Side-chain recognition between a nanobody and an HTH HARE-type domain

The target was an HTH HARE-type domain-containing protein from Pseudonocardiaceae, possibly a single domain of it.

Target sequence: MAETLTAQEVAQWMANQVSEHGELYQEDALHLIEKNFGEEFTEQKDNGSWGIASAVLKAFTSLTTETVVWVKGERYWRPREDGDAPGRSQDA

Starting nanobody (VHH) sequence: QVQLVESGGGLVQPGGSLRLSCAASGFTNNDFVLGWFRQDPGKEREFVAALNWYFGSTAYADSVKGRFTISRDNAKNTLYLQMNNPKPEDTAVYYCARLDRLAISEKAEEYDYWGQGTQVTVSS

Backbone model:
Amino acid sequence: MAETLTAQEVAQWMANQVSEHGELYQEDALHLIEKNFGEEFTEQKDNGSWGIASAVLKAFTSLTTETVVWVKGERYWRPREDGDAPGRSQDA
Amino acid sequence: QVQLVESGGGLVQPGGSLRLSCAASGFTNNDFVLGWFRQDPGKEREFVAALNWYFGSTAYADSVKGRFTISRDNAKNTLYLQMNNPKPEDTAVYYCARLDRLAISEKAEEYDYWGQGTQVTVSS
Repeated sequence: MAETLTAQEVAQWMANQVSEHGELYQEDALHLIEKNFGEEFTEQKDNGSWGIASAVLKAFTSLTTETVVWVKGERYWRPREDGDAPGRSQDA
Repeated sequence: QVQLVESGGGLVQPGGSLRLSCAASGFTNNDFVLGWFRQDPGKEREFVAALNWYFGSTAYADSVKGRFTISRDNAKNTLYLQMNNPKPEDTAVYYCARLDRLAISEKAEEYDYWGQGTQVTVSS
């Protein structure tokens, strides 16, 4: 491997997806992260399902604290809007 | 569709310089790597250098570090390889290649698209 990427770089890519496309579904992000960056940025969660690596999610949340929200029922991220409730998670 | 067209090959003297170009088209996003490989007759393609189009990072084979420089012109969708101080062992057909991933790979079999190649001959 000629290039080793960091969780911060993958998180920046996630932030760019949200800003450029207006949405990023968790399922799509997981697939694209594995495809574009590799399996090391994915992990099996305690419930047995596959997800985005915790280091990537932590970096992504830190990078986008004021700019991105999580829509809980629909399981996607989008840019924060003026009418949104305080905090990361929003109801659909 | 993706197309890669190399140019700039030719005969060069040792210690001279030559710049290869790869004009790329068919872009829908910047989620790829463009790189240079080279091939001697009877051998497999060898990694030379690559540039991550999304992040702008680069990688070089040890054999060319300090002598070759990879660069790009985003406005022209063109990748360059500046070959300074070439040696006879740099004689090869040079290929431009594209990998639809965001991490550079030195493995030729992982690259999705290839140009036609351009001959570089370093006189002995």

The target site comprised E9, Q12, W13, N16, Q17, K35, N36 and F37 in helices, with M1 through L5 and E40 in loops. Numbering runs sequentially along each chain and follows no antibody scheme. All structures and binding outcomes here were computed, not measured.

1. The first step applied S57F+A103K to the starting binder, whose S57 (CDR2) hydrogen-bonded to target E3 and whose A103 (CDR3) rested on target L5. Predictions suggested far better binding, and this variant became the current lead. F57 lay against target E3, L5 and E9, while K103 formed a salt bridge with target E40 and a backbone-to-backbone hydrogen bond with N36. Binder D100 gained a backbone hydrogen bond to target K35. Broader packing and charge pairing could both have helped.

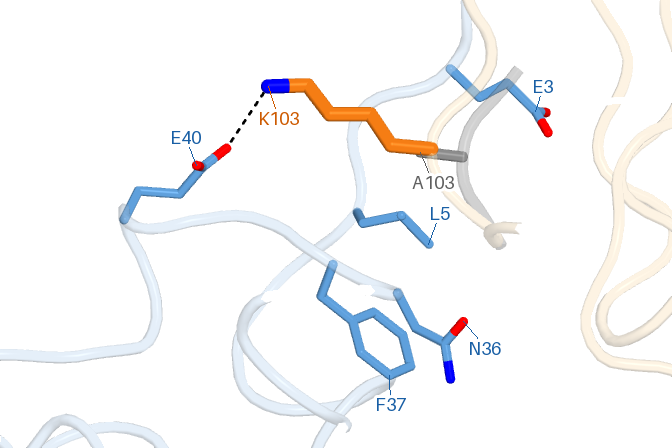
The A103K swap beside target E3, L5, N36, F37 and E40, with the old side chain gray, the new one orange and target residues blue. The close-ups each come from a single predicted structure, whose polar contacts are dashed; the text goes by what most predictions agree on, which may be fewer bonds.

2. D31H+Y54S replaced a CDR1 aspartate that grazed target W13 and N36, and a CDR2 tyrosine that leaned on target W13 and hydrogen-bonded to N16. The pair was predicted to bind far more loosely than the current lead. No reliable bound arrangement emerged. Losing the aromatic ring was a plausible cause, though neither swap was tested alone.

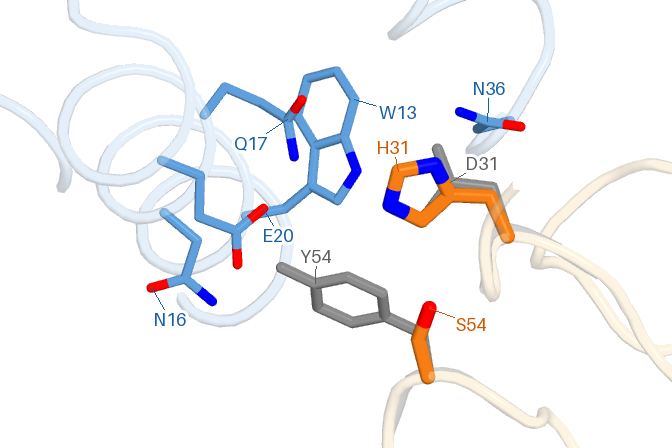
D31H+Y54S laid onto the earlier design's pose, near target W13, N16, Q17, E20 and N36.

3. A59L+L102Y changed a CDR2 alanine touching target A2 and a CDR3 leucine that sat against target N36 and F37, its backbone bonded to that of N36. With both in place, the modelled binder greatly underperformed the current lead. It could not be placed confidently, and either larger side chain might have crowded the interface.

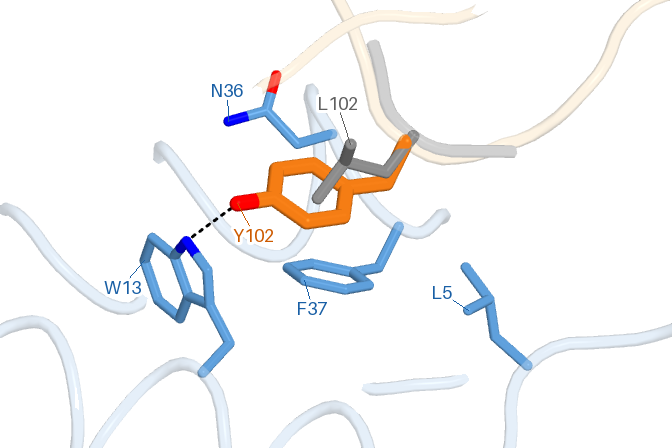
L102Y with target L5, W13, N36 and F37.

4. F57M exchanged the binder ring that covered target E3, L5 and E9. Predicted binding strength grew, and the swap was carried forward. Methionine kept the same partners, and neighboring binder T58 gained a backbone-to-backbone hydrogen bond with target E3. A flexible nonpolar chain probably preserved the packing while letting the backbones settle together.

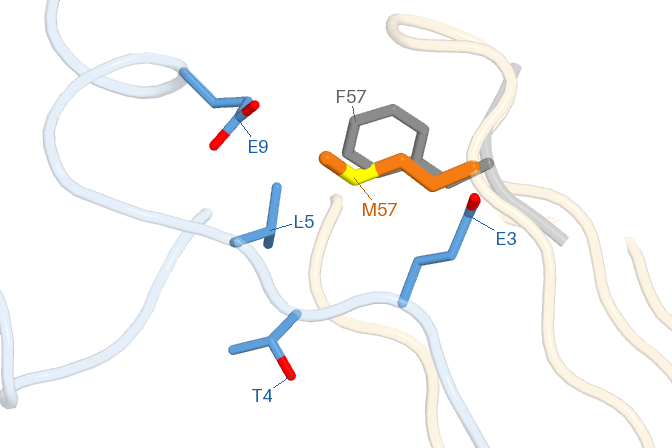
F57M with target E3, T4, L5 and E9.

5. M57S restored the original serine where methionine had spanned target E3, L5 and E9. The computed outcome was a large decline from the current lead. Serine again hydrogen-bonded to target E3, as did binder N52 and I104, and K103 reached target L5. However, T58 and D100 lost their backbone bonds to the target. The regained polar contacts apparently could not replace methionine's packing and the backbone pairing that accompanied it.

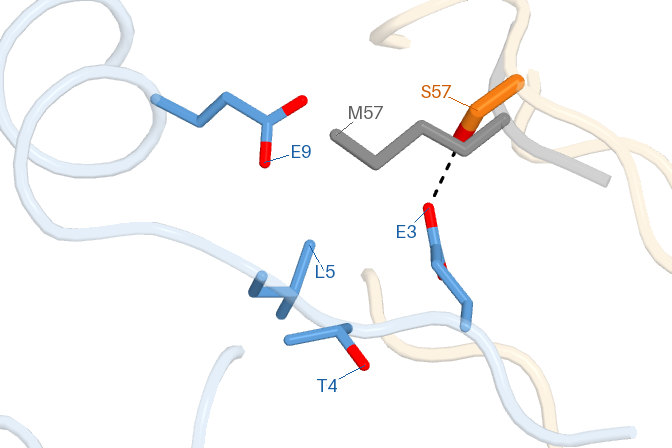
M57S with target E3, T4, L5 and E9.

6. D100E+K107E altered CDR3, where D100 made a backbone hydrogen bond to target K35 and K107 had no lasting partner. Predictions suggested essentially unchanged binding, so the current lead stood. E100 kept the bond and E107 stayed unengaged, which implied that neither side chain mattered much.

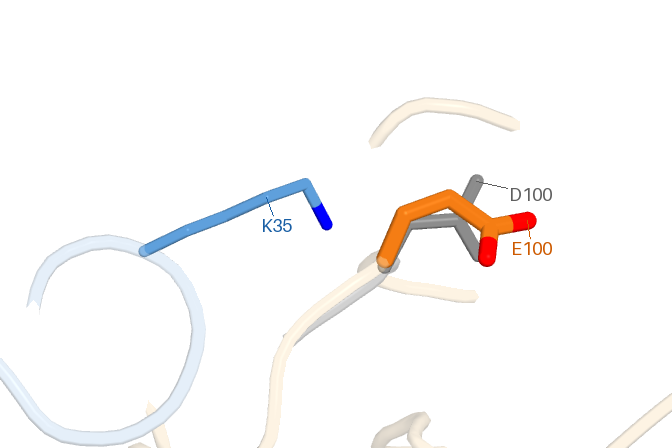
D100E with target K35.

7. L102I replaced the CDR3 leucine lying against target N36 and F37. It was predicted to bind more tightly than the current lead and took its place. Isoleucine retained those contacts and the backbone bond to N36, and both it and binder K103 now touched target L5. Branching nearer the backbone seemed to fit the nonpolar surface of L5 and F37 better.

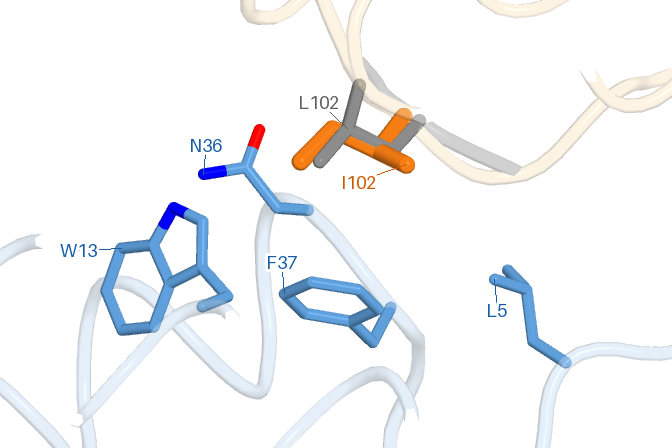
L102I with target L5, W13, N36 and F37.

8. N52E changed a CDR2 asparagine that only brushed target L5. With glutamate in place, the modelled binder underperformed the current lead. E52 found no stable partner, so contacts did little to explain the loss. Repulsion from the target's acidic E3 and E9 was one possibility.

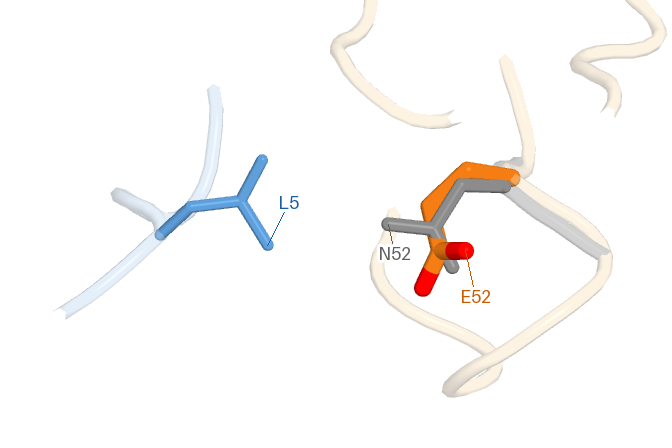
N52E with target L5.

9. I102D put aspartate where the binder's isoleucine met target L5, N36 and F37. Predicted binding strength shrank sharply against the current lead. No dependable complex was found, probably because the swap removed nonpolar packing and pressed a charge against a hydrophobic patch.

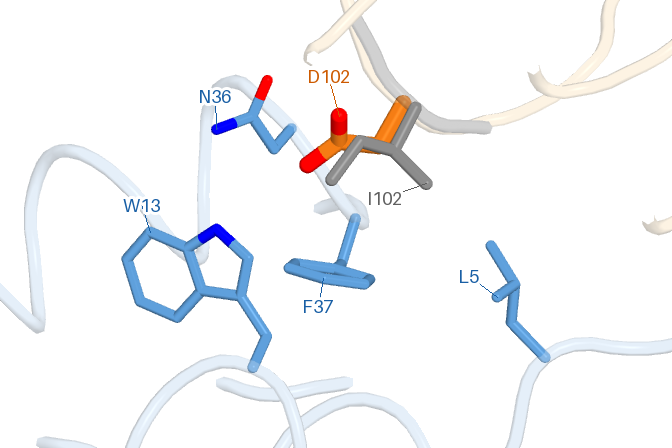
I102D laid onto the earlier design's pose, near target L5, W13, N36 and F37.

10. N52K substituted lysine for the binder asparagine at the edge of target L5. The computed outcome was a steep decline from the current lead, and the binder's placement became uncertain. Since both charges fared poorly here, limited room or the cost of burying a charge seemed a better explanation than repulsion alone.

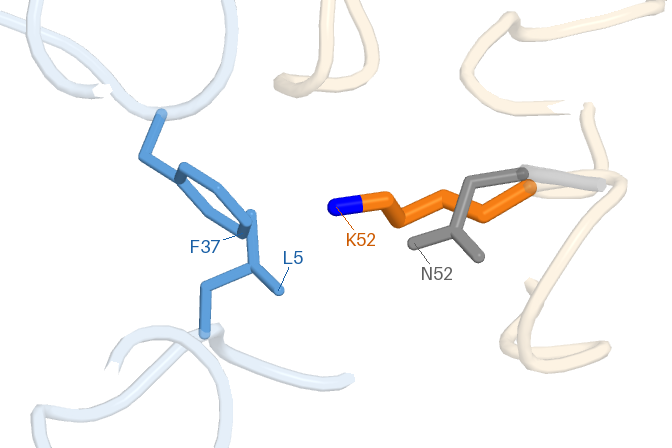
N52K laid onto the earlier design's pose, near target L5 and F37.

11. D31Y replaced the CDR1 aspartate, which by now touched and hydrogen-bonded to target N36. Predictions suggested about the same binding as the current lead, and the swap was not kept. Tyrosine hydrogen-bonded to target W13 and Q17 and rested against W13 and N36. These gains may simply have offset the lost bond to N36.

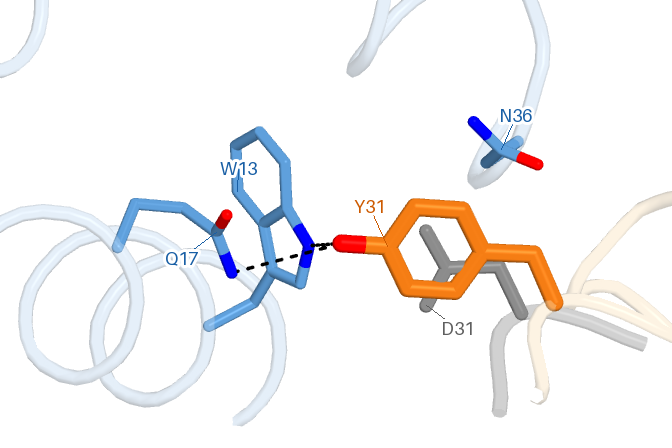
D31Y with target W13, Q17 and N36.

12. I102M exchanged the branched binder residue seated on target L5, N36 and F37. It was predicted to bind more loosely than the current lead. Methionine kept N36, F37 and the backbone bond but missed L5. Binder D31 also lost its packing against target N36, K103 its contact with F37, and D100 its bond to K35. Shape therefore appeared to matter here beyond hydrophobicity.

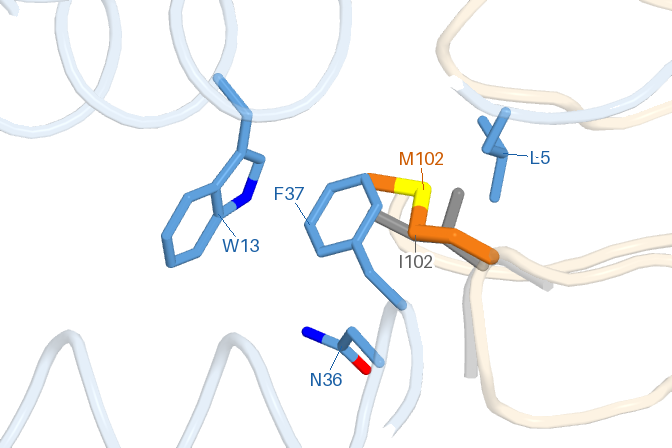
I102M with target L5, W13, N36 and F37.

13. F55K changed a CDR2 phenylalanine nestled among target L5, E9 and F37. With lysine in place, the modelled binder fell far short of the current lead. K55 merely skimmed E9, forming no salt bridge. Binder Y54 lost its hydrogen bond to target N16, and D31 its packing against N36. Despite the nearby acid, this spot seemed to need a nonpolar ring.

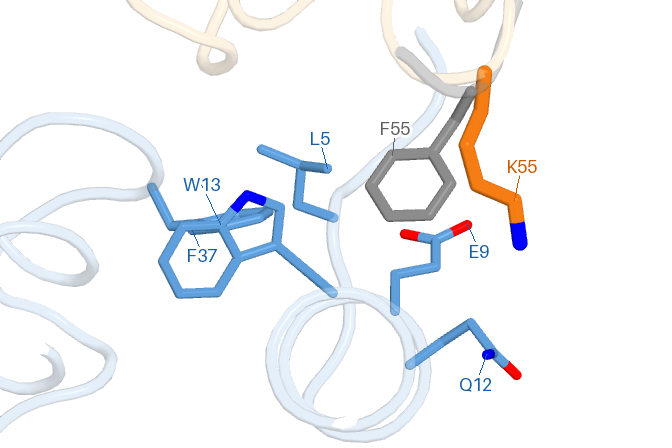
F55K with target L5, E9, Q12, W13 and F37.

14. F55Y added a hydroxyl to the same ring among target L5, E9 and F37. Predicted binding strength shrank relative to the current lead. Tyrosine kept those partners and added a hydrogen bond to the backbone of E9, so the contacts did not explain the result. Stripping water from the hydroxyl may have cost more than the bond returned.

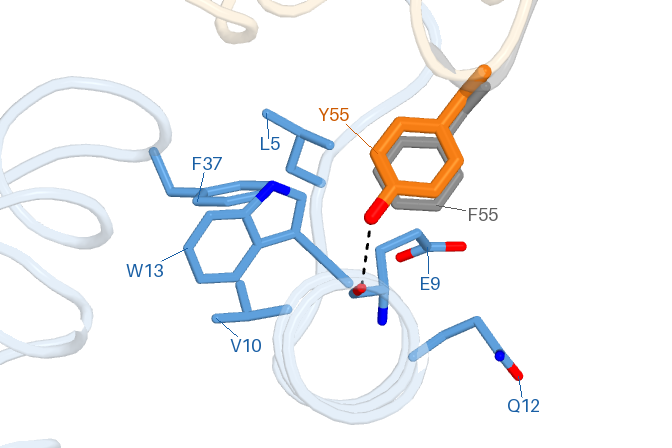
F55Y with target L5, E9, V10, Q12, W13 and F37.

15. D31Y+F55W replaced the binder aspartate bonded to target N36 and the phenylalanine touching target L5, E9 and F37. The computed outcome was a large decline from the current lead. Y31 hydrogen-bonded to target W13 and Q17, and W55 added W13 to the old ring's partners. In CDR3, however, D100 lost its bond to target K35 and R101 its contact with N36. Because D31Y alone had been neutral, the bulky tryptophan was the likelier cause, by itself or in combination.

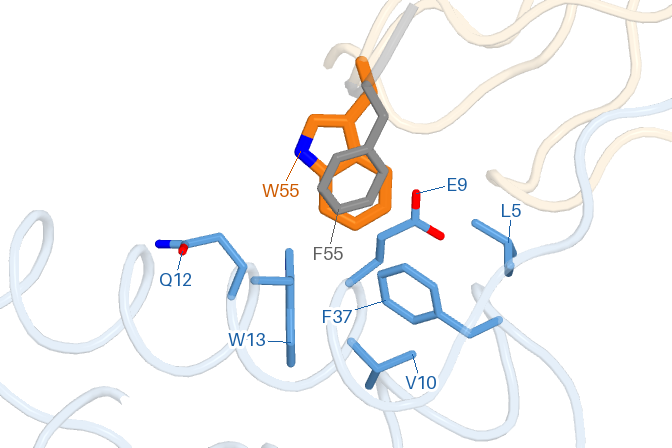
F55W with target L5, E9, V10, Q12, W13 and F37.

16. M57V+I102Y changed the binder methionine on target E3, L5 and E9 and the isoleucine on target L5, N36 and F37. Predictions suggested far poorer binding than the current lead. Valine reached only E3, while tyrosine traded L5 for packing and a hydrogen bond with target W13. Binder E106 gained bonds to the backbone of target M1 and A2, but F55 left target L5 and T58 lost its backbone pairing with E3. Uncovering L5 probably hurt, though the two swaps could not be judged separately.

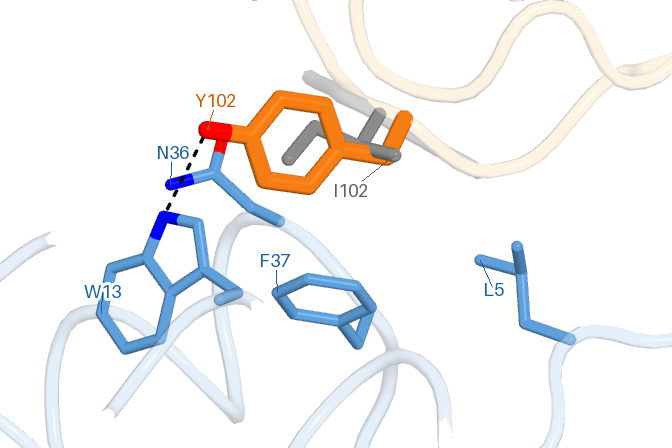
I102Y with target L5, W13, N36 and F37.

The best design came from step 7 and carried S57M+L102I+A103K. It had a confidently modelled interface and was predicted to bind far better than the start.

Final sequence: QVQLVESGGGLVQPGGSLRLSCAASGFTNNDFVLGWFRQDPGKEREFVAALNWYFGMTAYADSVKGRFTISRDNAKNTLYLQMNNPKPEDTAVYYCARLDRIKISEKAEEYDYWGQGTQVTVSS

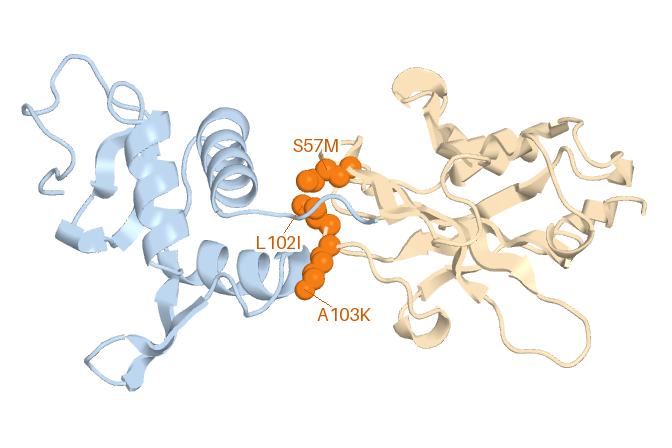
The final complex, with the target pale blue, the binder pale orange and side chains that differ from the start as orange spheres.

The predictions favored a binder that covered target L5 and F37 with closely fitted nonpolar side chains: phenylalanine at 55, methionine at 57 and isoleucine at 102. Around this core, the favored design paired its backbone with target E3 through T58 and with target N36 through positions 102 and 103. It also set Y54 against target W13 and N16, and K103 opposite target E40, although neither residue's contribution was isolated.

Binder positions 31, 100 and 107 tolerated D31Y and D100E+K107E without predicted gain. The predictions disfavored the charged residues tried at 52, 55 and 102, serine at 57, methionine at 102, and a hydroxylated or probably a larger ring at 55. Added hydrogen bonds did not rescue variants that disturbed the nonpolar core.